Client: The target is adenine phosphoribosyltransferase from Gamasina: MDRVKGLIESYTDFPKKGVQFRDIMPVFRDPEAYTSLLVALQNRISALAPDCAGLVGTESRGFMLAAPLAIRMKLPFIPLRKPGKLPGHVFQKSFEKEYGKDTLEVQAAAIEKGKRYVILDDLLATGGTLKAACDIIKDCEAMIFLLKACCRPPGFPLKFCPDSLPQRGRQEKIILNK

The starting antibody Fv, numbered sequentially along its heavy (H:) and light (L:) chains, is: VH: QVQLQESGPGLVKPSETLSLTCTVSGGSISSSVIYWGWIRQPPGKGLEWIGSIFYSGTTKYNPSLKSRVTISVDTSKNQFSLKMNSMTAADTAVYYCARTEYNLEDDDDDDLLTAREYWGQGTLVTVSS VL: QSALTQPPSVSGAPGQRVAISCTGSSANIEAGQEFHWYQQLPRTAPKLLIYGNSNRPSGVPDRFSGSQSGTSASLVITGLQPEDEADYFCQSRLFPPSHKVFGTGTKVTVL

Structure prediction before any mutation:
Amino acid sequence: MDRVKGLIESYTDFPKKGVQFRDIMPVFRDPEAYTSLLVALQNRISALAPDCAGLVGTESRGFMLAAPLAIRMKLPFIPLRKPGKLPGHVFQKSFEKEYGKDTLEVQAAAIEKGKRYVILDDLLATGGTLKAACDIIKDCEAMIFLLKACCRPPGFPLKFCPDSLPQRGRQEKIILNK
Amino acid sequence: QVQLQESGPGLVKPSETLSLTCTVSGGSISSSVIYWGWIRQPPGKGLEWIGSIFYSGTTKYNPSLKSRVTISVDTSKNQFSLKMNSMTAADTAVYYCARTEYNLEDDDDDDLLTAREYWGQGTLVTVSS
Amino acid sequence: QSALTQPPSVSGAPGQRVAISCTGSSANIEAGQEFHWYQQLPRTAPKLLIYGNSNRPSGVPDRFSGSQSGTSASLVITGLQPEDEADYFCQSRLFPPSHKVFGTGTKVTVL
Repeated sequence: MDRVKGLIESYTDFPKKGVQFRDIMPVFRDPEAYTSLLVALQNRISALAPDCAGLVGTESRGFMLAAPLAIRMKLPFIPLRKPGKLPGHVFQKSFEKEYGKDTLEVQAAAIEKGKRYVILDDLLATGGTLKAACDIIKDCEAMIFLLKACCRPPGFPLKFCPDSLPQRGRQEKIILNK
Repeated sequence: QVQLQESGPGLVKPSETLSLTCTVSGGSISSSVIYWGWIRQPPGKGLEWIGSIFYSGTTKYNPSLKSRVTISVDTSKNQFSLKMNSMTAADTAVYYCARTEYNLEDDDDDDLLTAREYWGQGTLVTVSS
Repeated sequence: QSALTQPPSVSGAPGQRVAISCTGSSANIEAGQEFHWYQQLPRTAPKLLIYGNSNRPSGVPDRFSGSQSGTSASLVITGLQPEDEADYFCQSRLFPPSHKVFGTGTKVTVL
């Protein structure tokens, strides 16, 4: 993880004045750092969502996490894409962004009812994008666990951020209440 | 305090089915993720994971044992069970049940993943004629 | 045939440092896989000693430390004490499917 931390760069006033942008793309150009990030995500998913049935990635930096991780974990990879890019029956969810609305889509055939999916995104995803991703999977009558790579405290530039509304097994009948 | 206790027969004949039950007492629902597992240890030898059942009802099994093993849970009795078919002398071991708890502590600045694990005392199962 | 190999035994005098290796096969264990460690005192159930490579559960003394590199892990006991005489097992996961595997076990003898 120290190698990953050392590759994160900061840009002042990008894409707009007053923004301090954190760039994770150098990690993806360093195969050793990239592998370390994927292993950390794999370990976290194995601990927190052992019943995961598939990995969902948001277009397009979410793909860079979810797709290679799906190969490593031997799980389905399921892309969430912008409108008009997925064939067949799709579920859609619209959300607000800075200059209007946008929409995400998932193929209905890719999501099994009653199964848990882990949604992966990078640290640049907006709250609206992540909420829309969670909502579209819930609309397919599936369960979610949101895992976001975060660049936060000084000791760890990448930290796993839980969704503000985790859909964990607290409601599962296997959990003992006594 | 969570406590686990294995129960079942100490002697099983070859080719028969082993049936063990783990009874759980105590505990808190504050934990984020809970795993229920069976592990065995032949006398004087190492540990072998048999399988686990997760809070969703999903099961995972050791691939070398999967064809013979079923793990189930009865939440009304606070119990989970192991069935293992076609027992042989090689299956003689101490059988443990275990509960693993993961918590993701989301304090102001950090995600802190903590783990606790509880084991039963174990029950010796001998496979003999 | 074990995916995780440990030395059968290590020994040390009280106050000494001992290290236990857990060597994974690169064919079976992916680089960077998390390792956990268990202590088993005589005639007792195993106890989780280290989780997530280097984290100590509450109540585990800081003389126990874990580390991971590539497909292998190490448990270090500093300031060895008589009560540390036990069997120690590493544990990791294999894919696919995701399943737990224990190391071959190491007996620590305090001289």

Consultant: All the structures and binding effects here are predicted, not measured.

Client: What do H:Y55W and H:S56V do in the first round?

Consultant: The calculation strongly disfavors them. In CDR-H2, H:Tyr55 hydrogen-bonds to the target's Leu48 backbone and rests against Arg116, Gly169 and Ile175, while H:Ser56 hydrogen-bonds to target Asp51. Both hydroxyls disappear, which may matter, but the variant has no reliable binding pose to inspect.

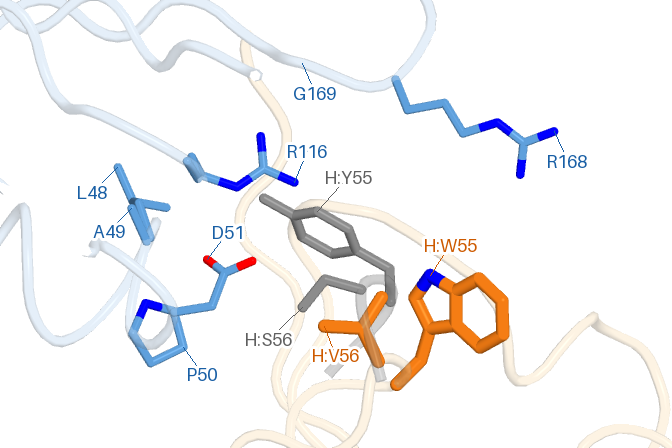
H:Y55W and H:S56V near target Leu48, Asp51 and Arg116, with old side chains gray, new ones orange and target residues blue. The close-ups each come from a single predicted structure, whose polar contacts are dashed; the discussion ignores those that don't recur across predictions.

Client: What about H:G27I with L:G32Y?

Consultant: They are computed to be very unfavorable, and the antibody cannot be placed with confidence. H:Gly27 in CDR-H1 has no lasting target contact, whereas the backbone of L:Gly32 in CDR-L1 hydrogen-bonds to target Asn43. Larger residues might crowd the interface or distort either loop.

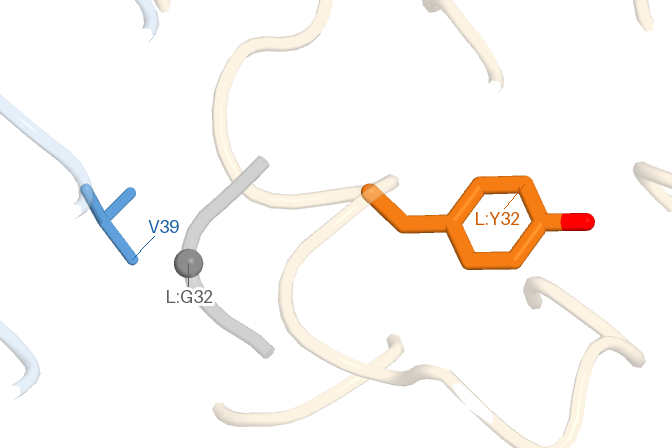
L:G32Y laid onto the earlier pose, near target Val39.

Client: And H:F54S with L:Q33F?

Consultant: This pair is heavily disfavored by the calculation, leaving the pose uncertain. H:Phe54 lies against target Pro50, and serine cannot supply that broad nonpolar surface. L:Gln33 only grazes target Gln42 and Asn43, so the lost ring is a plausible cause, though an untested one.

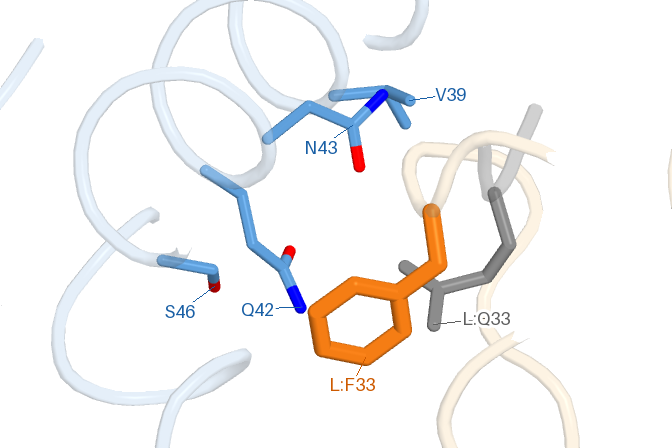
L:Q33F laid onto the earlier pose, near target Val39, Gln42, Asn43 and Ser46.

Client: How do H:L113I and L:E34Q fare?

Consultant: They are computed to be highly unfavorable, with no dependable pose. H:Leu113 in CDR-H3 meets target Leu48, and L:Glu34 sits against target Asn43, hydrogen-bonding through its own backbone. Altered branching or lost charge could matter, but the contacts do not explain so large a drop.

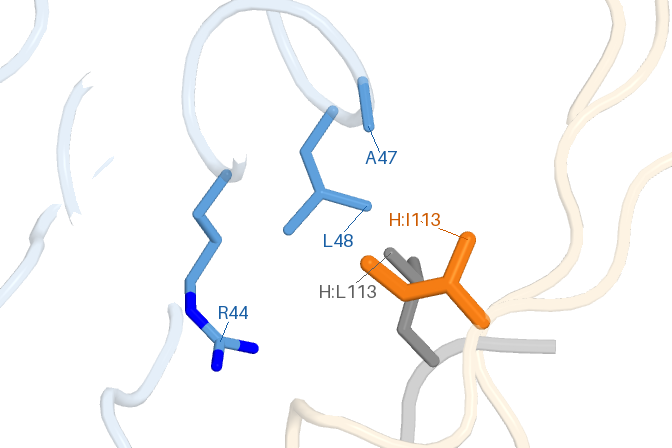
H:L113I near target Arg44, Ala47 and Leu48.

Client: What happens with H:W36Y and L:Q33Y?

Consultant: The calculation favors them, and this becomes the best design so far. H:Trp36 has no steady target contact, but in a shifted pose tyrosine touches Ile174 and Leu176 in the target's C-terminal loop and hydrogen-bonds to the Leu176 backbone. L:Tyr33 settles against target Gln42, which also gains a hydrogen bond from the L:Ala31 backbone. Tyrosine's combination of ring and hydroxyl seems to suit these partly polar surfaces, though either substitution could be responsible.

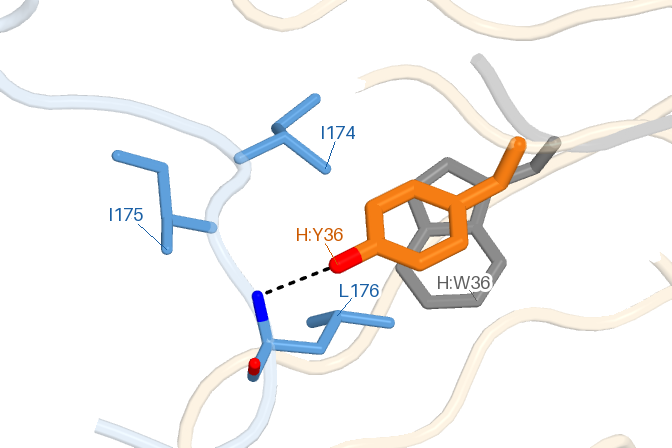
H:W36Y near target Ile174, Ile175 and Leu176.

Client: On that design, what about H:I34L and H:D110E?

Consultant: Together they are strongly disfavored by the calculation, and no trustworthy pose emerges. H:Ile34 only brushes target Ile174, and H:Asp110 in CDR-H3 brushes target Gly155 and Phe156. Such faint contacts leave the result unexplained.

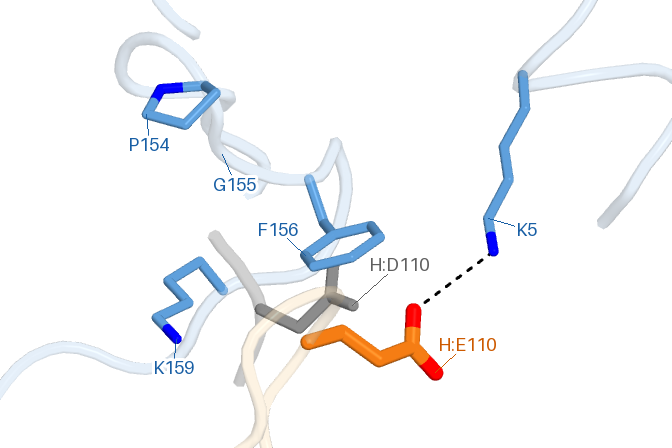
H:D110E near target Lys5, Gly155, Phe156 and Lys159.

Client: Then H:G26Y with H:F54Q?

Consultant: The pair is computed to be very unfavorable, again without a reliable pose. H:Gly26 skims target Asn177, where tyrosine may not fit. H:Phe54 now covers target Pro50 and Asp51, and polar glutamine is probably a poor replacement against the proline ring.

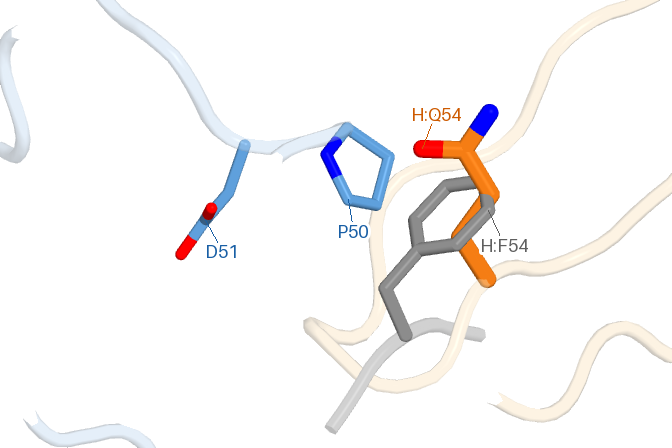
H:F54Q near target Pro50 and Asp51.

Client: What comes of H:Y55E and L:F95L?

Consultant: They are computed to be favorable, and both are carried forward. H:Tyr55 by now hydrogen-bonds to target Arg116 and touches Phe145 and Pro166. Glutamate trades these for a salt bridge with target Lys173, keeping the backbone-to-backbone hydrogen bond with Ile174. L:Leu95 in CDR-L3 retains phenylalanine's contacts with target Met73 and Lys74. As the pose shifts, H:Asp111 pairs with target Lys159, while H:Tyr35 loses its hydrogen bond to the target's Ala47 backbone. Better charge pairing may explain the gain.

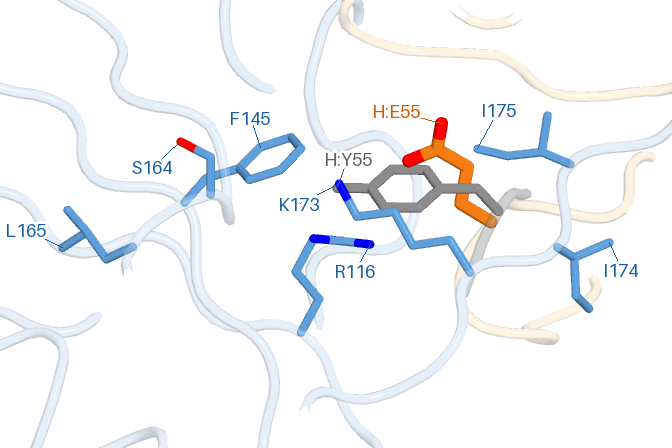
H:Y55E near target Arg116, Phe145, Lys173 and Ile174.

Client: How about H:Y35W with L:Y33F?

Consultant: The calculation disfavors them. The pose is different: H:Trp35 keeps tyrosine's contact with target Pro50 and adds a hydrogen bond to the Ala47 backbone, while L:Phe33, lacking the hydroxyl, leaves target Gln42 and Ser46 for Val39. The new bond apparently does not compensate for the rearrangement.

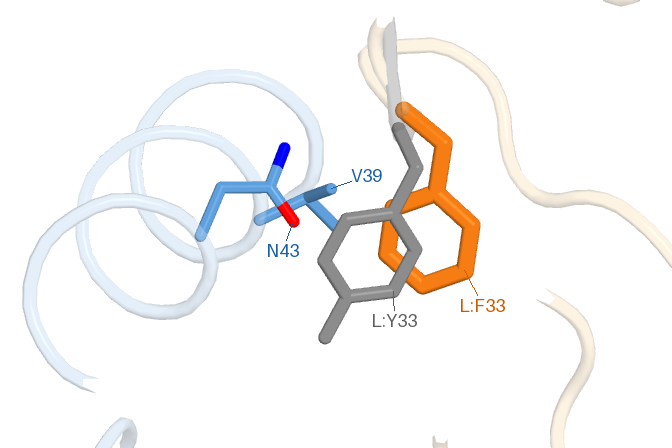
L:Y33F near target Val39 and Asn43, with the old binder laid onto the new pose.

Client: And L:Y33F with H:F54G?

Consultant: That combination is computed to be severely unfavorable, with the pose unresolved. Glycine removes the ring covering target Pro50 and Asp51, and phenylalanine removes the hydroxyl from the ring beside target Gln42 and Ser46. Every replacement of H:Phe54 so far accompanies a large predicted loss, although always with a second substitution.

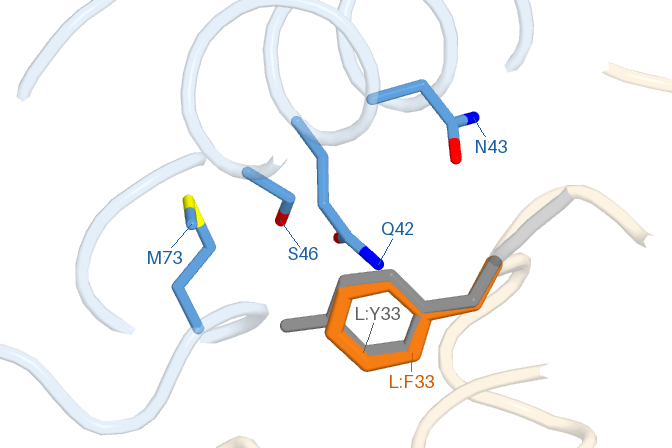
L:Y33F near target Gln42, Asn43, Ser46 and Met73.

Client: What do H:G57E and H:T58I bring?

Consultant: They are strongly disfavored by the calculation. H:Gly57 grazes target Ile174, whereas glutamate forms a salt bridge with Arg168; H:Ile58 stays against target Asp51, as threonine does. The pose shifts, bringing H:Ile34 onto target Ile175 and giving H:Tyr35 hydrogen bonds to the Ser46 and Ala47 backbones. However, H:Glu55 and H:Val73 lose their hold on target Ile174, and H:Ser56 its bond to Asp51. Those anchors seem worth more than the gains.

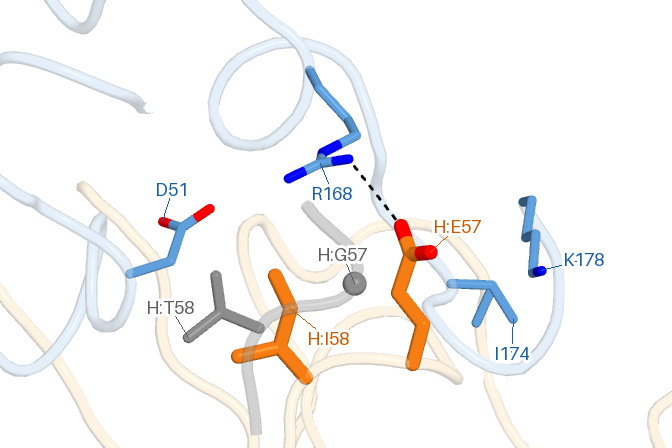
H:G57E and H:T58I near target Asp51, Arg168 and Ile174.

Client: What about H:I29S and H:Y36E?

Consultant: These are computed to be unfavorable. Serine gives up H:Ile29's contact with target Ile175, and glutamate exchanges H:Tyr36's grip on target Leu176 for a salt bridge with Arg168. In the shifted pose, H:Val24 also leaves Leu176, and H:Glu55 and H:Val73 release Ile174. This hydrophobic stretch probably needs more nonpolar cover than the new residues offer.

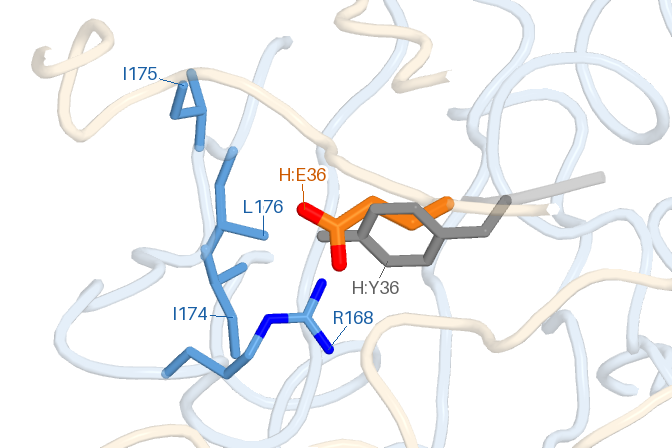
H:Y36E near target Arg168, Ile174, Ile175 and Leu176.

Client: How does the round with H:K60L and H:D108E go?

Consultant: It is favored by the calculation, giving a new best design so far. H:Lys60 in CDR-H2 hydrogen-bonds to the target's Pro50 backbone, while leucine just brushes that residue. H:Glu108, like the aspartate, only skims target Gly155. Elsewhere, H:Leu104 gains contact with target Pro162. That may help, as may shedding a positive charge near a basic surface, but the substitutions' own contacts do not explain the improvement.

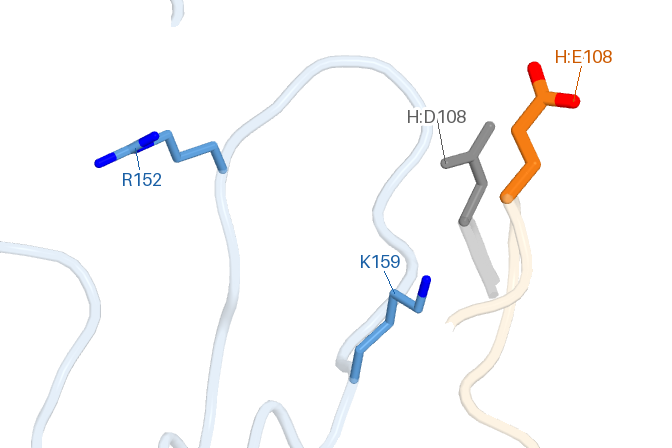
H:D108E near target Arg152 and Lys159.

Client: What happens when H:Y35W is paired with L:E34D?

Consultant: The calculation strongly disfavors it. H:Trp35 again keeps target Pro50 and bonds to the Ala47 backbone, while L:Asp34 touches target Asn43 without glutamate's backbone hydrogen bond. The pose shifts, separating H:Val24 and H:Tyr36 from target Leu176 and H:Gly26 from Asn177. Loosening that loop is a likely cost.

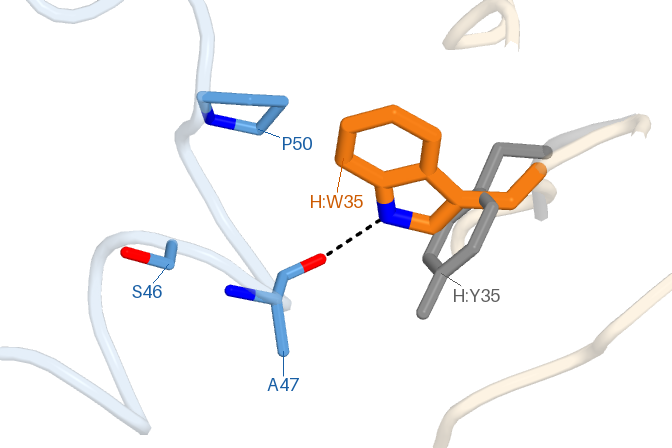
H:Y35W near target Ser46, Ala47 and Pro50, with the old binder laid onto the new pose.

Client: And L:E34D with L:S98N?

Consultant: The computed outcome is essentially unchanged, so neither is adopted. L:Asp34 keeps the contact and backbone bond with target Asn43 and adds a side-chain hydrogen bond. L:Ser98 in CDR-L3 has no steady partner, but asparagine bonds to the target's Pro50 backbone. Meanwhile H:Leu104 loses target Pro162. Aspartate looks tolerable here, which points to H:Y35W as the previous round's likelier problem.

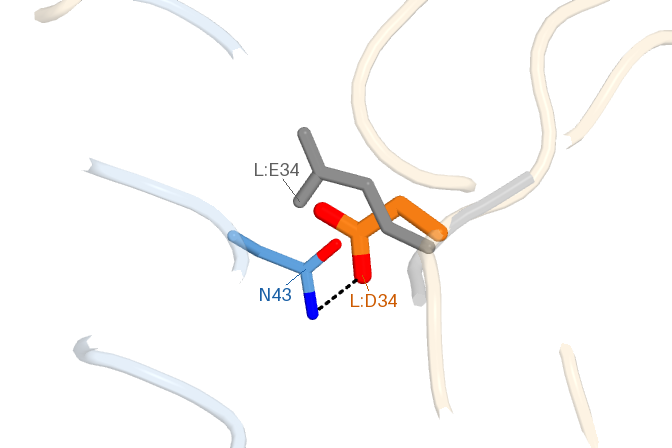
L:E34D near target Asn43.

Client: What about L:S98N with H:T58S?

Consultant: The calculation is neutral on them, and the best design so far stands. H:Ser58 hydrogen-bonds to target Asp51, which threonine simply rests against, and L:Asn98 now bonds to target Ser46. Such bonds may merely replace bonds to water.

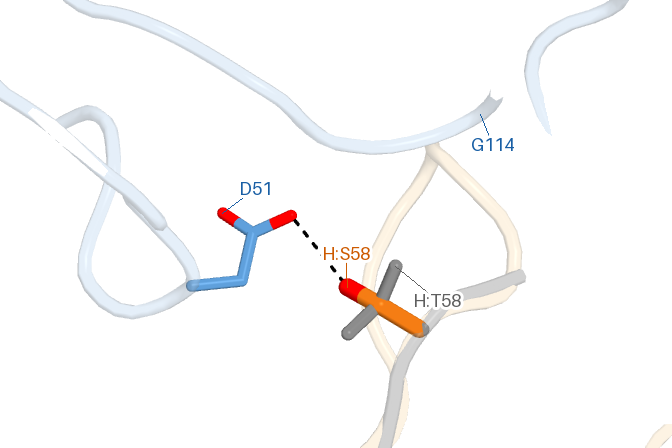
H:T58S near target Asp51 and Gly114.

Client: And H:Y35W with H:L104I?

Consultant: They are computed to be very unfavorable. H:Trp35 adds its Ala47 backbone bond beside target Pro50, and H:Ile104 leaves target Pro162 for Leu48 and Phe160. The shifted pose gives L:Glu30 a salt bridge with target Arg72, but again breaks the contacts of H:Val24, H:Gly26 and H:Tyr36 with Leu176 and Asn177. Every variant with H:Trp35 moves and fares worse in the predictions, suggesting that its bulk displaces the antibody.

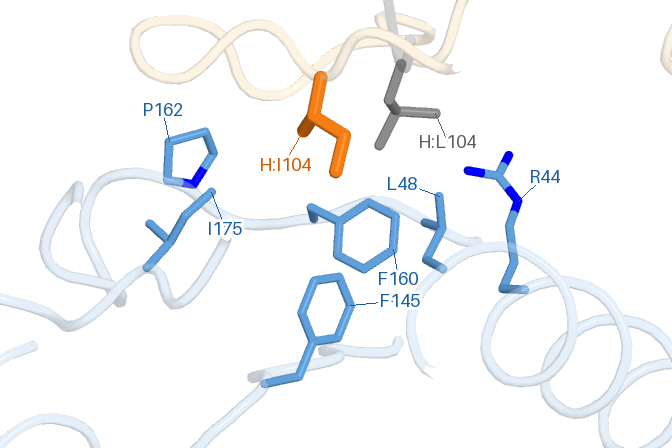
H:L104I near target Leu48, Phe160 and Pro162.

Client: Which design is best overall?

Consultant: The one carrying H:W36Y, H:Y55E, H:K60L, H:D108E, L:Q33Y and L:F95L. The calculation strongly favors it over the start, with moderate confidence in its interface. Its sequence is: VH: QVQLQESGPGLVKPSETLSLTCTVSGGSISSSVIYYGWIRQPPGKGLEWIGSIFESGTTLYNPSLKSRVTISVDTSKNQFSLKMNSMTAADTAVYYCARTEYNLEDDEDDDLLTAREYWGQGTLVTVSS VL: QSALTQPPSVSGAPGQRVAISCTGSSANIEAGYEFHWYQQLPRTAPKLLIYGNSNRPSGVPDRFSGSQSGTSASLVITGLQPEDEADYFCQSRLLPPSHKVFGTGTKVTVL

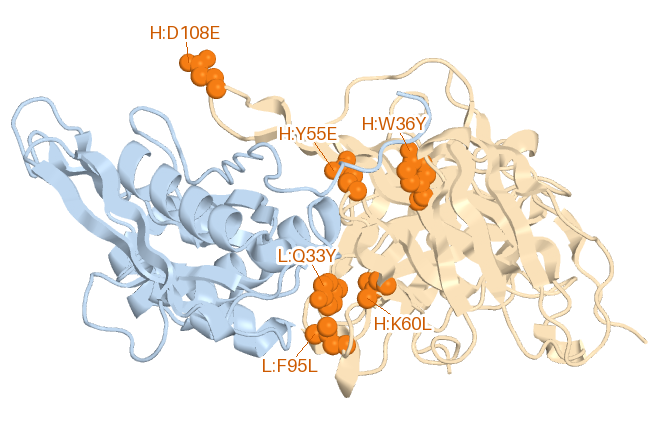
The whole final complex, with the target pale blue, the binder pale orange and side chains that differ from the start as orange spheres.

Client: So what does this target want from a binder?

Consultant: The predictions favor a close hold on its C-terminal loop. H:Tyr36 and the framework residues H:Val24, H:Val73 and H:Phe80 supply nonpolar surface around target Leu176, while H:Tyr36, H:Glu55 and H:Gly26 make hydrogen bonds along the loop. Acidic side chains suit the nearby lysines, with H:Glu55 at target Lys173 and H:Asp106 and H:Asp111 at Lys159.

They also favor the rings of H:Tyr35 and H:Phe54 at target Pro50, a small hydrogen-bond donor such as H:Ser56 at Asp51, and nonpolar contact from H:Val33, H:Tyr102 and H:Leu113 at Leu48. On the light chain, L:Tyr33 and an acidic residue at L:34 suit the helix bearing target Gln42 and Asn43, and L:Leu95 and L:Pro96 cover Met73 and Lys74.

Since substitutions come in pairs, individual effects remain inferences. Still, the predictions argue against tryptophan at H:35, removing the ring at H:54, enlarging the loop glycines, and gaining a salt bridge or hydrogen bond at the expense of the grip on target Ile174 through Asn177.